Antibody Fv variants against a phage head-tail connector protein

The target is the phage gp6-like head-tail connector protein from Stenotrophomonas: MAARADLNRLVLLKLGVVDANEAPEAEDYADVDLQVQAKLEELYGDGLIPFDLDADIPAKYMVAISFIVAVELIDDYAAHSRTETLMAGADRGKRALYRYAARPYSGAVVPSEYF

The starting Fv, with each chain numbered sequentially (H: heavy, L: light, target residues unprefixed): VH: EVTLKESGPALVKPTQTLTLTCTFSGFSLNNEFTGVGWIRQPPGKALEWLANIYSDDDKYYNPSLKNRLTISKDTSKNQVVLTMTNMDPVDTATYYCARVNQSGARVWGQGTMVTVSS VL: DIQMTQSPSSLSASVGDRVTITCLASEDIEKRLAWYQQKPGKAPKLLIYAARRRRSGVPSRFSGSGSGTDYTLTISSLQPEDFATYYCQQVYSDVWTFGGGTKVEIK

Folding the sequences together gives this model.
């Protein structure tokens, strides 16, 4: 399980804003947190994540969500040199979220947009 | 807290080679996307970028000084070394090292004044 | 390499004035621009990166804007402690380039 702060930091790392030894700038953390919240609400509403948005985040979602959010922030953080890498990571992340949501305990079906 | 300190000779004669050492703490050059750079400033003049070295050992140099500059690192000692050959009085400046990344020069040393005169 | 043209080279203003400094890049740098403040006898400090992202501790009266080749630093209400020289810098290329600097003097 990981905290919201860890997810927000991971997004900033993918954008190249911080490195491993650096605390995020306060305004960057706040802006990323807003975008993370919005994306989590979208993914939850789409049935792609099952966890409580106010609770810690299961580790298997961290990488996927961090890429998906980072793509939305490329222009705001001038991270255009990372576009190809971030978009590829987000695509892999979205595929993983669909796979997690489709894993049946009782024969659940894959969402129709997958076809 | 991130700190950097430049060390080297205060006086160099023309044609000699300048060697400057940046000793830093509070971060490691083993970290992804981390680097150290050198910037100089002649008295009363603008900042001039010299070179960057990154954790993956990628090195970049000011093209106008490229054949005179060599940058290297010793990650175990938290040091970066800049060597500049064939010094001339026009190279008189304050030399800064800085922690760099793709956002720019994020933390600067206090600088060291190097005078080149006969 | 990418040329950075900074203007004005110097200015004088009164406390409370709005100050605007411009920086023109010779090509599109995709907002990969930094602003530094340097006070006499001191090392520069990074104020703003990615054209508009303010460092922690930088007062909100400092703002950056721009895209493409045209960038500005604005001080919305000049304070006595803002007396300094300001530099822009492109970090788009692996070969970094500073602007010529703008000296801000308080009347």
């Amino acid at each position: 399980m990981a905290a919201r702060a860890d997810l927000n930091r991971l997004v900033l790392l993918k954008l190249g804003v911080v490195d491993a030894n650096e605390a995020p700038e306060a305004e960057d953390y706040a802006d990323v947190d807003l975008q993370v919240q919005a994306k989590l609400e979208e993914l939850y509403g789409d049935g792609l994540i099952p966890f409580d948005l106010d609770a810690d985040i299961p580790a298997k979602y961290m990488v996927a969500i961090s890429f998906i959010v980072a793509v939305e922030l490329i222009d705001d953080y001038a991270a255009h040199s990372r576009t190809e890498t971030l978009m590829a990571g987000a695509d892999r992340g979205k595929r993983a979220l669909y796979r997690y949501a489709a894993r049946p305990y009782s024969g659940a079906v894959v969402p129709s947009e997958y076809f | 807290e991130v700190t950097l300190k430049e060390s080297g000779p205060a006086l160099v004669k023309p044609t000699q080679t300048l060697t400057l050492t940046c000793t830093f703490s509070g971060f490691s050059l083993n970290n992804e996307f981390t680097g150290v750079g050198w910037i100089r400033q002649p008295p009363g003049k603008a900042l001039e970028w010299l070179a960057n070295i990154y954790s993956d050992d990628d090195k970049y140099y000011n093209p106008s000084l490229k054949n005179r500059l060599t940058i290297s690192k010793d990650t175990s000692k938290n040091q970066v070394v800049l060597t500049m050959t064939n010094m001339d009085p026009v190279d008189t400046a304050t030399y800064y090292c800085a922690r760099v990344n793709q956002s720019g020069a994020r933390v600067w040393g206090q600088g060291t004044m190097v005078t080149v005169s006969s | 390499d990418i040329q950075m043209t900074q203007s004005p080279s110097s200015l004088s203003a009164s406390v409370g004035d709005r100050v605007t400094i411009t920086c023109l890049a010779s090509e599109d740098i995709e907002k990969r621009l930094a602003w530094y403040q340097q006070k006499p006898g001191k090392a520069p400090k990074l104020l703003i990166y990615a054209a508009r992202r303010r460092r922690s501790g930088v007062p909100s009266r400092f703002s950056g804007s721009g895209s493409g080749t045209d960038y500005t630093l604005t001080i919305s209400s000049l304070q006595p402690e803002d007396f300094a020289t300001y530099y822009c810098q492109q970090v788009y290329s692996d070969v970094w380039t500073f602007g010529g600097g703008t000296k801000v003097e308080i009347k």

All structures and binding outcomes described here come from computation, and none from experiment.

Q: Framework residue L:Y49 rests against the target's V17 and E25 and hydrogen-bonds to D28. What does L:Y49->A do?

A: Predicted binding is greatly reduced, and the mutant cannot be placed reliably on the target. Alanine has neither the ring nor the hydroxyl, so it probably gives up both the packing and the hydrogen bond. The starting design remains the template, the best design so far, on which each mutant is built.

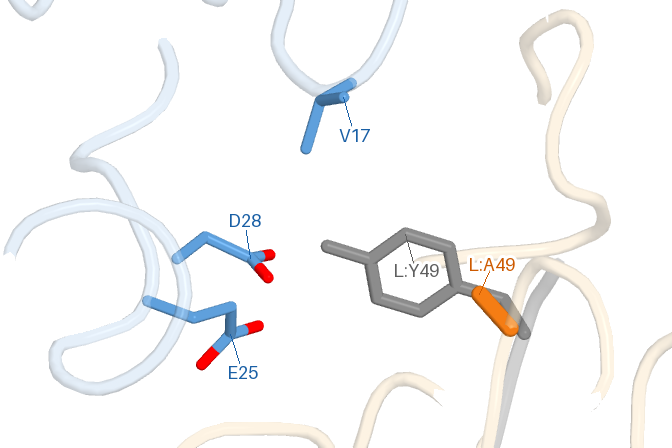
L:Y49->A, with the old side chain in gray, the new one in orange and target residues V17, E25 and D28 in blue. Here and below, any dashes link polar atoms that lie close in one sampled model; the text goes by what most predictions agree on, which may be fewer bonds.

Q: In CDR-L1, L:E30 lies against H80 on a target helix. How does L:E30->Y fare?

A: It scores far below the template and is dropped. No trustworthy bound structure emerges, so the cause is uncertain, but a bulky ring may fit poorly beside H80.

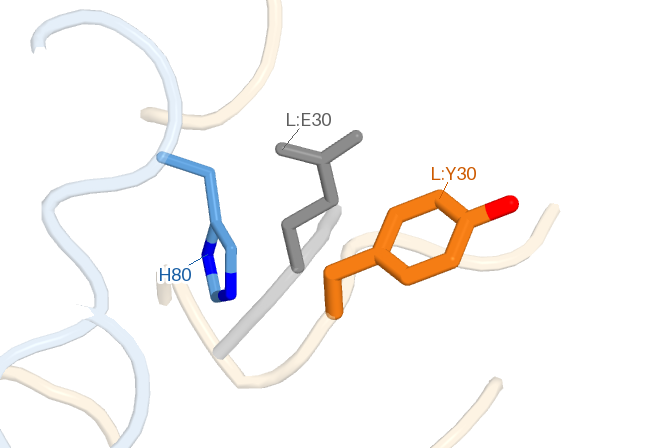
L:E30->Y beside the target's H80.

Q: H:T34 in CDR-H1 hydrogen-bonds to D19 in a target loop. What follows from H:T34->S?

A: Predicted binding is essentially unchanged, and the template keeps threonine. Serine makes the same bond, while L:R32 gains one to the backbone of A78. The shared hydroxyl seems to matter more than threonine's methyl group.

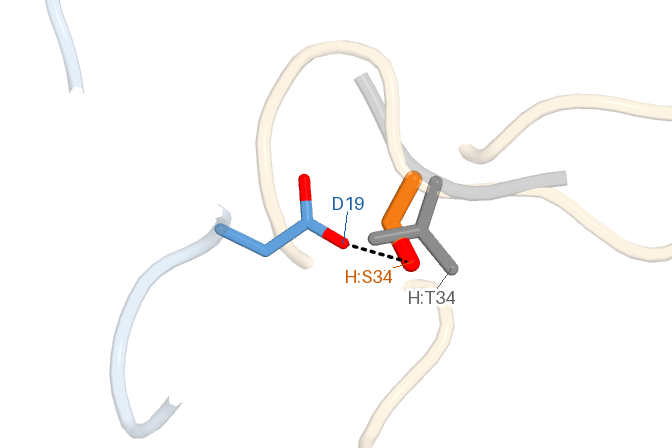
H:T34->S with target residue D19.

Q: H:F27, also in CDR-H1, leans on the target's N21. What happens with H:F27->L?

A: This mutant is expected to be a much weaker binder, so phenylalanine stays. The model finds no dependable arrangement for the complex. Leucine is hydrophobic too, but may not replace the flat ring against N21 or in supporting the CDR's shape.

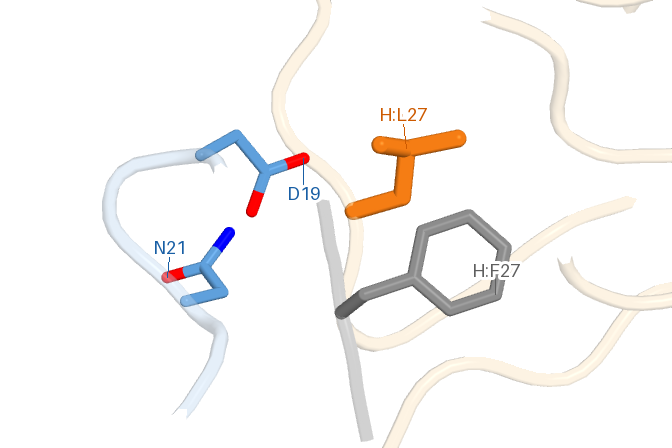
H:F27->L near the target's D19 and N21.

Q: Further along CDR-H1, H:F33 sits against the target's R82. What is the effect of H:F33->N?

A: Predicted binding is improved, and the mutant becomes the template. Asparagine hydrogen-bonds to the backbone of L13 and V18. Elsewhere, H:N31 settles against D19 and L:R32 bonds to the backbone of A78. A small amide likely suits this spot because it can pair with exposed backbone groups, which a phenyl ring cannot.

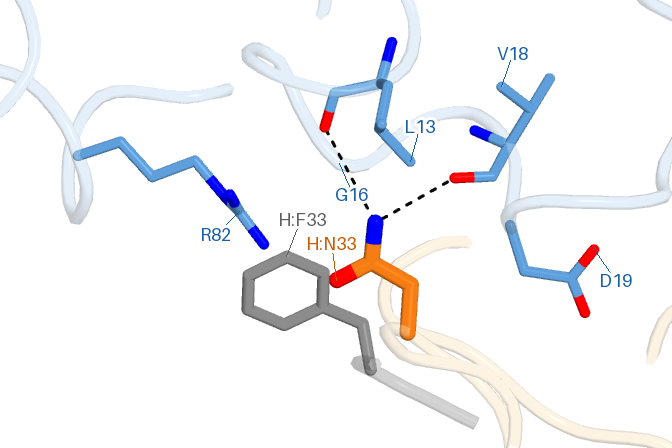
H:F33->N among target residues L13, G16, V18, D19 and R82.

Q: Its neighbor H:E32 only grazes the target's D19. What comes of reversing the charge with H:E32->R?

A: The mutant scores level with the template and is not kept. Arginine is just as marginal a contact for D19. H:F27 regains contact with N21, but H:N31 leaves D19 and H:N33 loses its bonds to L13 and V18. With no salt bridge formed, the positive charge appears to add little.

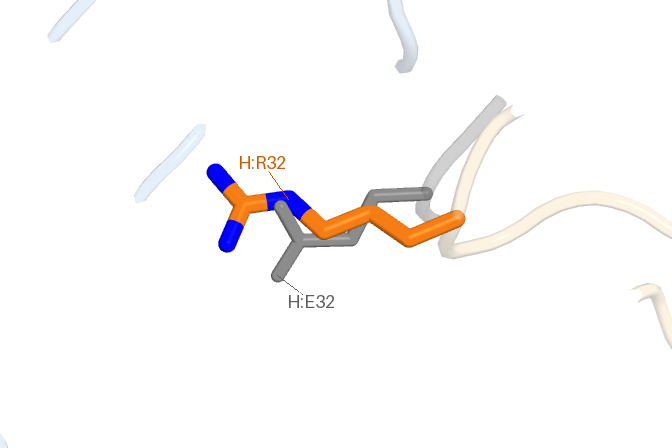
H:E32->R, with no target residue near enough to draw.

Q: In CDR-H3, H:Q102 touches G16 and hydrogen-bonds to R82 and the backbone of L15, while H:R106 forms salt bridges with E22 and E25. How does H:Q102->I + H:R106->K compare?

A: The pair comes out ahead in the prediction, and both mutations enter the template. Isoleucine fits against G16 and A79. Lysine keeps the E22 bridge, gives up the one to E25 and hydrogen-bonds to the backbone of V17. The small glycine and alanine may offer a good seat for a branched hydrophobic side chain, but neither mutation is tested alone, so the credit cannot be assigned.

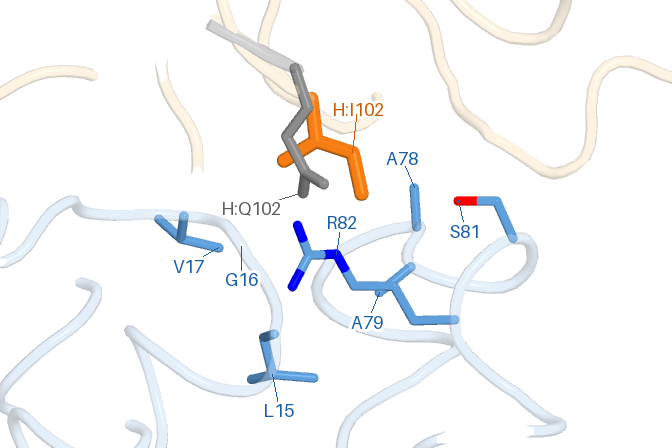
H:Q102->I with nearby target residues, including L15, G16, A79 and R82.

Q: On this template, H:E32 lightly brushes the target's L13 and D19. What does H:E32->R do in this setting?

A: Predicted binding is reduced, and glutamate stays. Arginine finds no lasting partner on the target, and the contacts do not explain the drop. A mutation that is neutral on one template can evidently be costly on another.

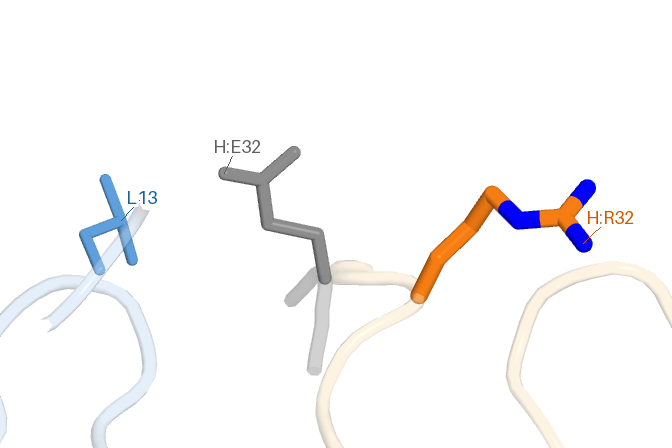
H:E32->R with target residue L13.

Q: H:N101 in CDR-H3 hydrogen-bonds to the backbone of G16 and V17, and L:R54 in CDR-L2 lies along E27 in a salt bridge. What results from H:N101->T + L:R54->L?

A: The combination is predicted to destabilize the complex, and neither mutation is kept. Threonine makes no consistent target contact, and leucine hardly reaches E27. L:Y49 also loses its packing against V17, as does L:R55 against E25. Both mutations remove polar interactions, so either or both could be responsible.

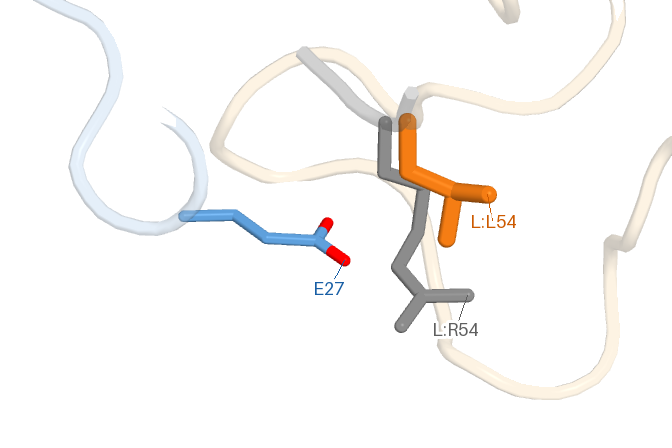
L:R54->L beside the target's E27.

Q: L:R32 in CDR-L1 rests on the target's A78. Where does L:R32->A rank?

A: It scores above the template and takes its place. Alanine only skims A78, and packing is lost between L:Y49 and V17 and between L:R54 and E27. These contacts do not account for the gain. Possibly a long, charged side chain with no acidic partner on the target costs more to hold in place than it returns.

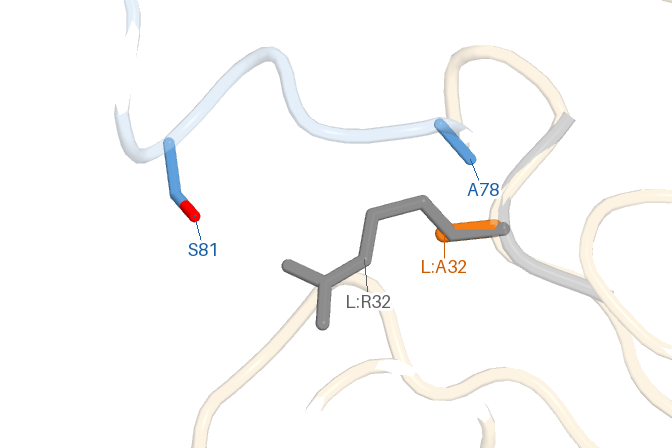
L:R32->A with target residues A78 and S81.

Q: L:Y49 hydrogen-bonds to D28, and L:A50 in CDR-L2 touches the target's Y77. What happens with L:Y49->W + L:A50->I?

A: The mutant comes out far behind in the prediction and is set aside. Tryptophan lies against V17 and Y77 without bonding to D28, and isoleucine still meets Y77. L:K31 loses its packing and salt bridge with D75, while L:E30 changes how it bonds to H80 and L:R52 gains a bond to the backbone of D76. The added bulk may crowd Y77 and shift the light chain, though the two mutations' effects cannot be separated.

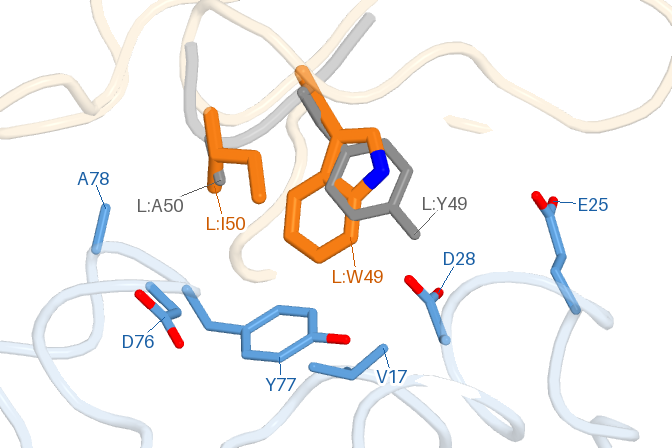
L:Y49->W + L:A50->I among target residues V17, E25, D28, D76, Y77 and A78.

Q: L:R55 in CDR-L2 forms a salt bridge with the target's E25. What does L:R55->N change?

A: A weaker binder is expected, so the template retains arginine. Asparagine scarcely meets E25, L:S56 loses a hydrogen bond to that residue, and the bridge between L:R52 and D76 disappears. A short, neutral amide probably lacks the reach and charge to hold E25.

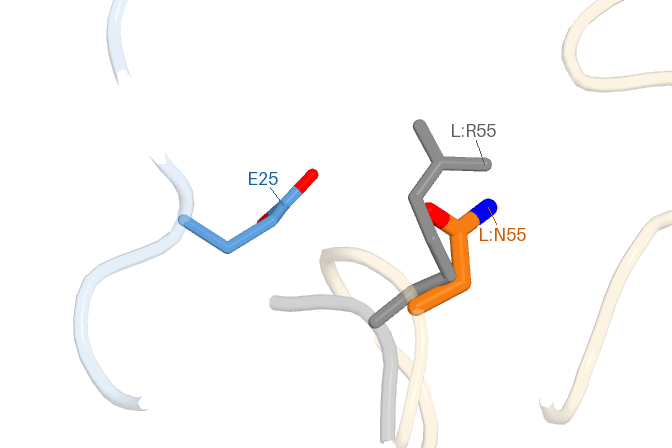
L:R55->N next to the target's E25.

Q: L:S56 in CDR-L2 hydrogen-bonds to E25 through both its backbone and its side chain. How does L:S56->D fare?

A: The mutation is predicted to stabilize the complex and joins the template. Aspartate keeps the backbone bond to E25, nestles against E25 and A26, and hydrogen-bonds to the backbone of A26. L:Y49 gains packing against D28, while L:R52 loses its D76 bridge. A26 begins a helix, where free backbone NH groups often welcome a carboxylate, and this may outweigh the repulsion from nearby E25.

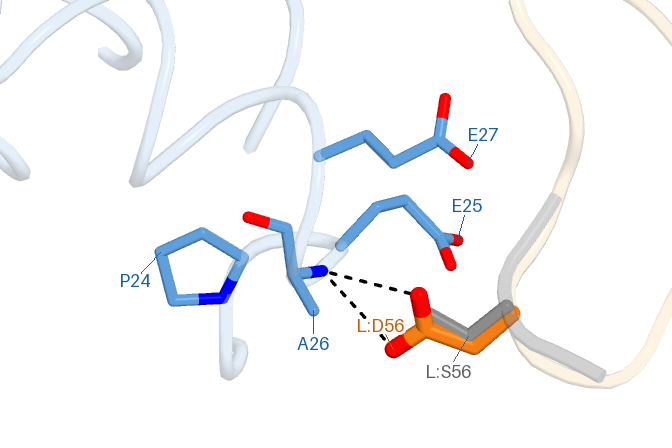
L:S56->D with target residues P24, E25, A26 and E27.

Q: L:R53 in CDR-L2 forms salt bridges with D28 and D31, and both lies against and hydrogen-bonds to Y77. What is the effect of L:R53->F?

A: Predicted binding is sharply reduced, and the template stands. Phenylalanine contacts D76 and Y77 but makes none of the polar bonds. Packing also lapses between H:N33 and D19 and between L:Y49 and E25. A nonpolar ring likely leaves this cluster of aspartates short of partners.

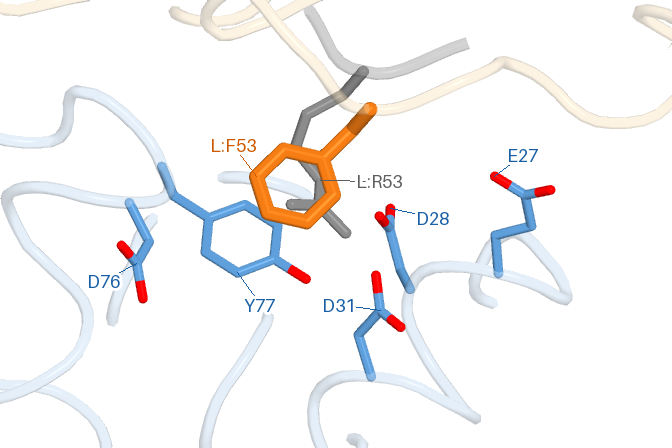
L:R53->F among target residues E27, D28, D31, D76 and Y77.

Q: The adjacent L:R52 is now in only faint contact with the target's D76. What follows from L:R52->K?

A: The prediction is about even, and the mutation is not carried forward. Lysine does form a salt bridge with D76, but the benefit may be offset by the cost of taking both charges partly out of water.

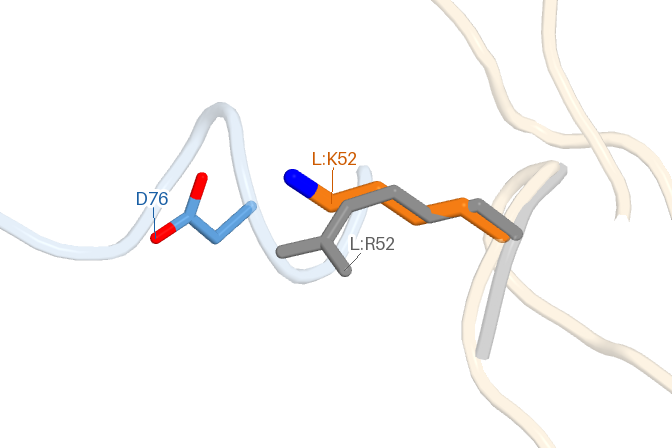
L:R52->K beside the target's D76.

Q: L:R53 still engages D28, D31 and Y77 in the template. How does L:R53->H compare?

A: Predicted binding is roughly unchanged, so arginine stays. Histidine rests on Y77 and hydrogen-bonds to D28 and to both the side chain and backbone of D76. L:R52 picks up salt bridges with D31 and D76, and L:R54 packs against E27. Unlike phenylalanine, this ring is polar, which together with help from L:R52 seems to keep the aspartates paired.

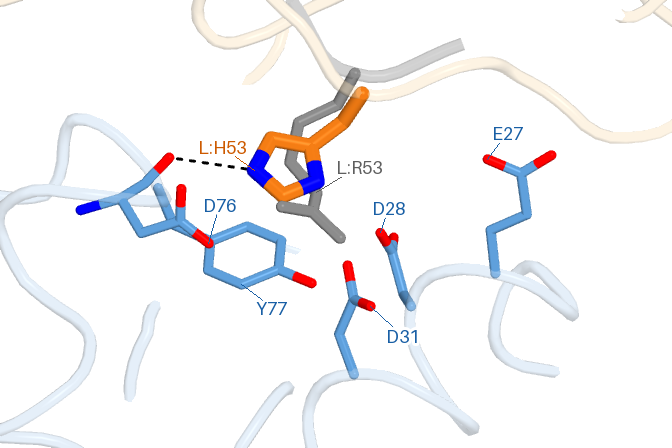
L:R53->H with target residues E27, D28, D31, D76 and Y77.

Q: L:D56 contacts and hydrogen-bonds to E25 and A26, with its charge close to that of E25. What does L:D56->L do?

A: The mutant scores below the template, which keeps aspartate. Leucine preserves only the bond from its own backbone to E25. L:R55 loses its packing against E25, while L:R53 gains a bond to the backbone of D76. Removing the repulsion apparently does not repay the lost fit at A26.

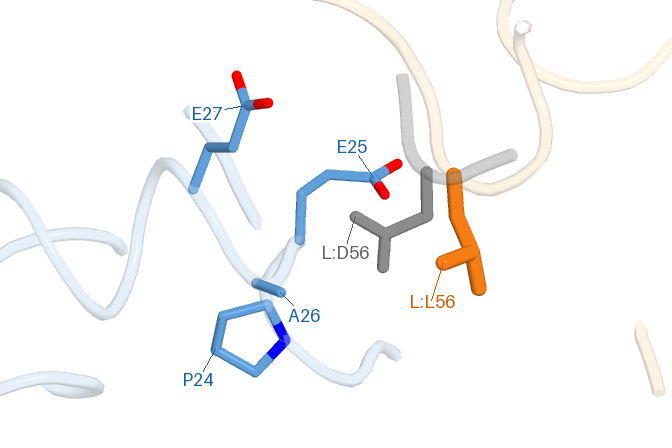
L:D56->L near target residues P24, E25, A26 and E27.

The best design of the series carries H:F33->N + H:Q102->I + H:R106->K + L:R32->A + L:S56->D. Its interface is modelled with confidence, and it is expected to be a far stronger binder than the starting Fv.

Its sequence is: VH: EVTLKESGPALVKPTQTLTLTCTFSGFSLNNENTGVGWIRQPPGKALEWLANIYSDDDKYYNPSLKNRLTISKDTSKNQVVLTMTNMDPVDTATYYCARVNISGAKVWGQGTMVTVSS VL: DIQMTQSPSSLSASVGDRVTITCLASEDIEKALAWYQQKPGKAPKLLIYAARRRRDGVPSRFSGSGSGTDYTLTISSLQPEDFATYYCQQVYSDVWTFGGGTKVEIK

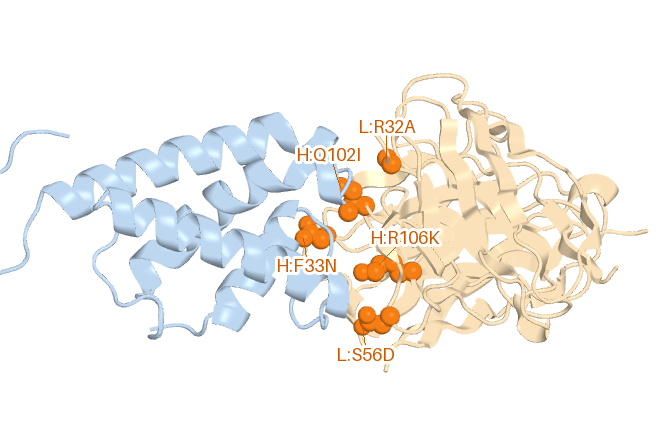
The whole final complex, with the target in pale blue, the binder in pale orange and the side chains that differ from the start as orange spheres.

Along the target's stretch from L13 to E22, the predictions favor small amides that bond to backbone, as H:N33 and H:N101 do, and positive charges at H:R99 and H:K106 facing the acidic D19 and E22. The hydrophobic H:I102 covers G16 and A79, though its benefit is seen only together with H:K106.

Against the acidic surface of E25, E27, D28, D31 and D75, they favor long, basic side chains at L:K31, L:R53, L:R54 and L:R55, with histidine an acceptable substitute for L:R53. Charge matching has an exception in L:D56, where aspartate is preferred beside the backbone of A26. The predictions also favor a small residue at L:A32 and keeping L:Y49, L:E30 and H:F27.

They disfavor a nonpolar ring in place of L:R53, a short neutral residue for L:R55, leucine for L:D56 or H:F27, tyrosine for L:E30 and alanine for L:Y49. Enlarging L:Y49 and L:A50 together is also predicted to be costly, as is removing the polar contacts of H:N101 and L:R54 together, and arginine in place of H:E32 is neutral at best.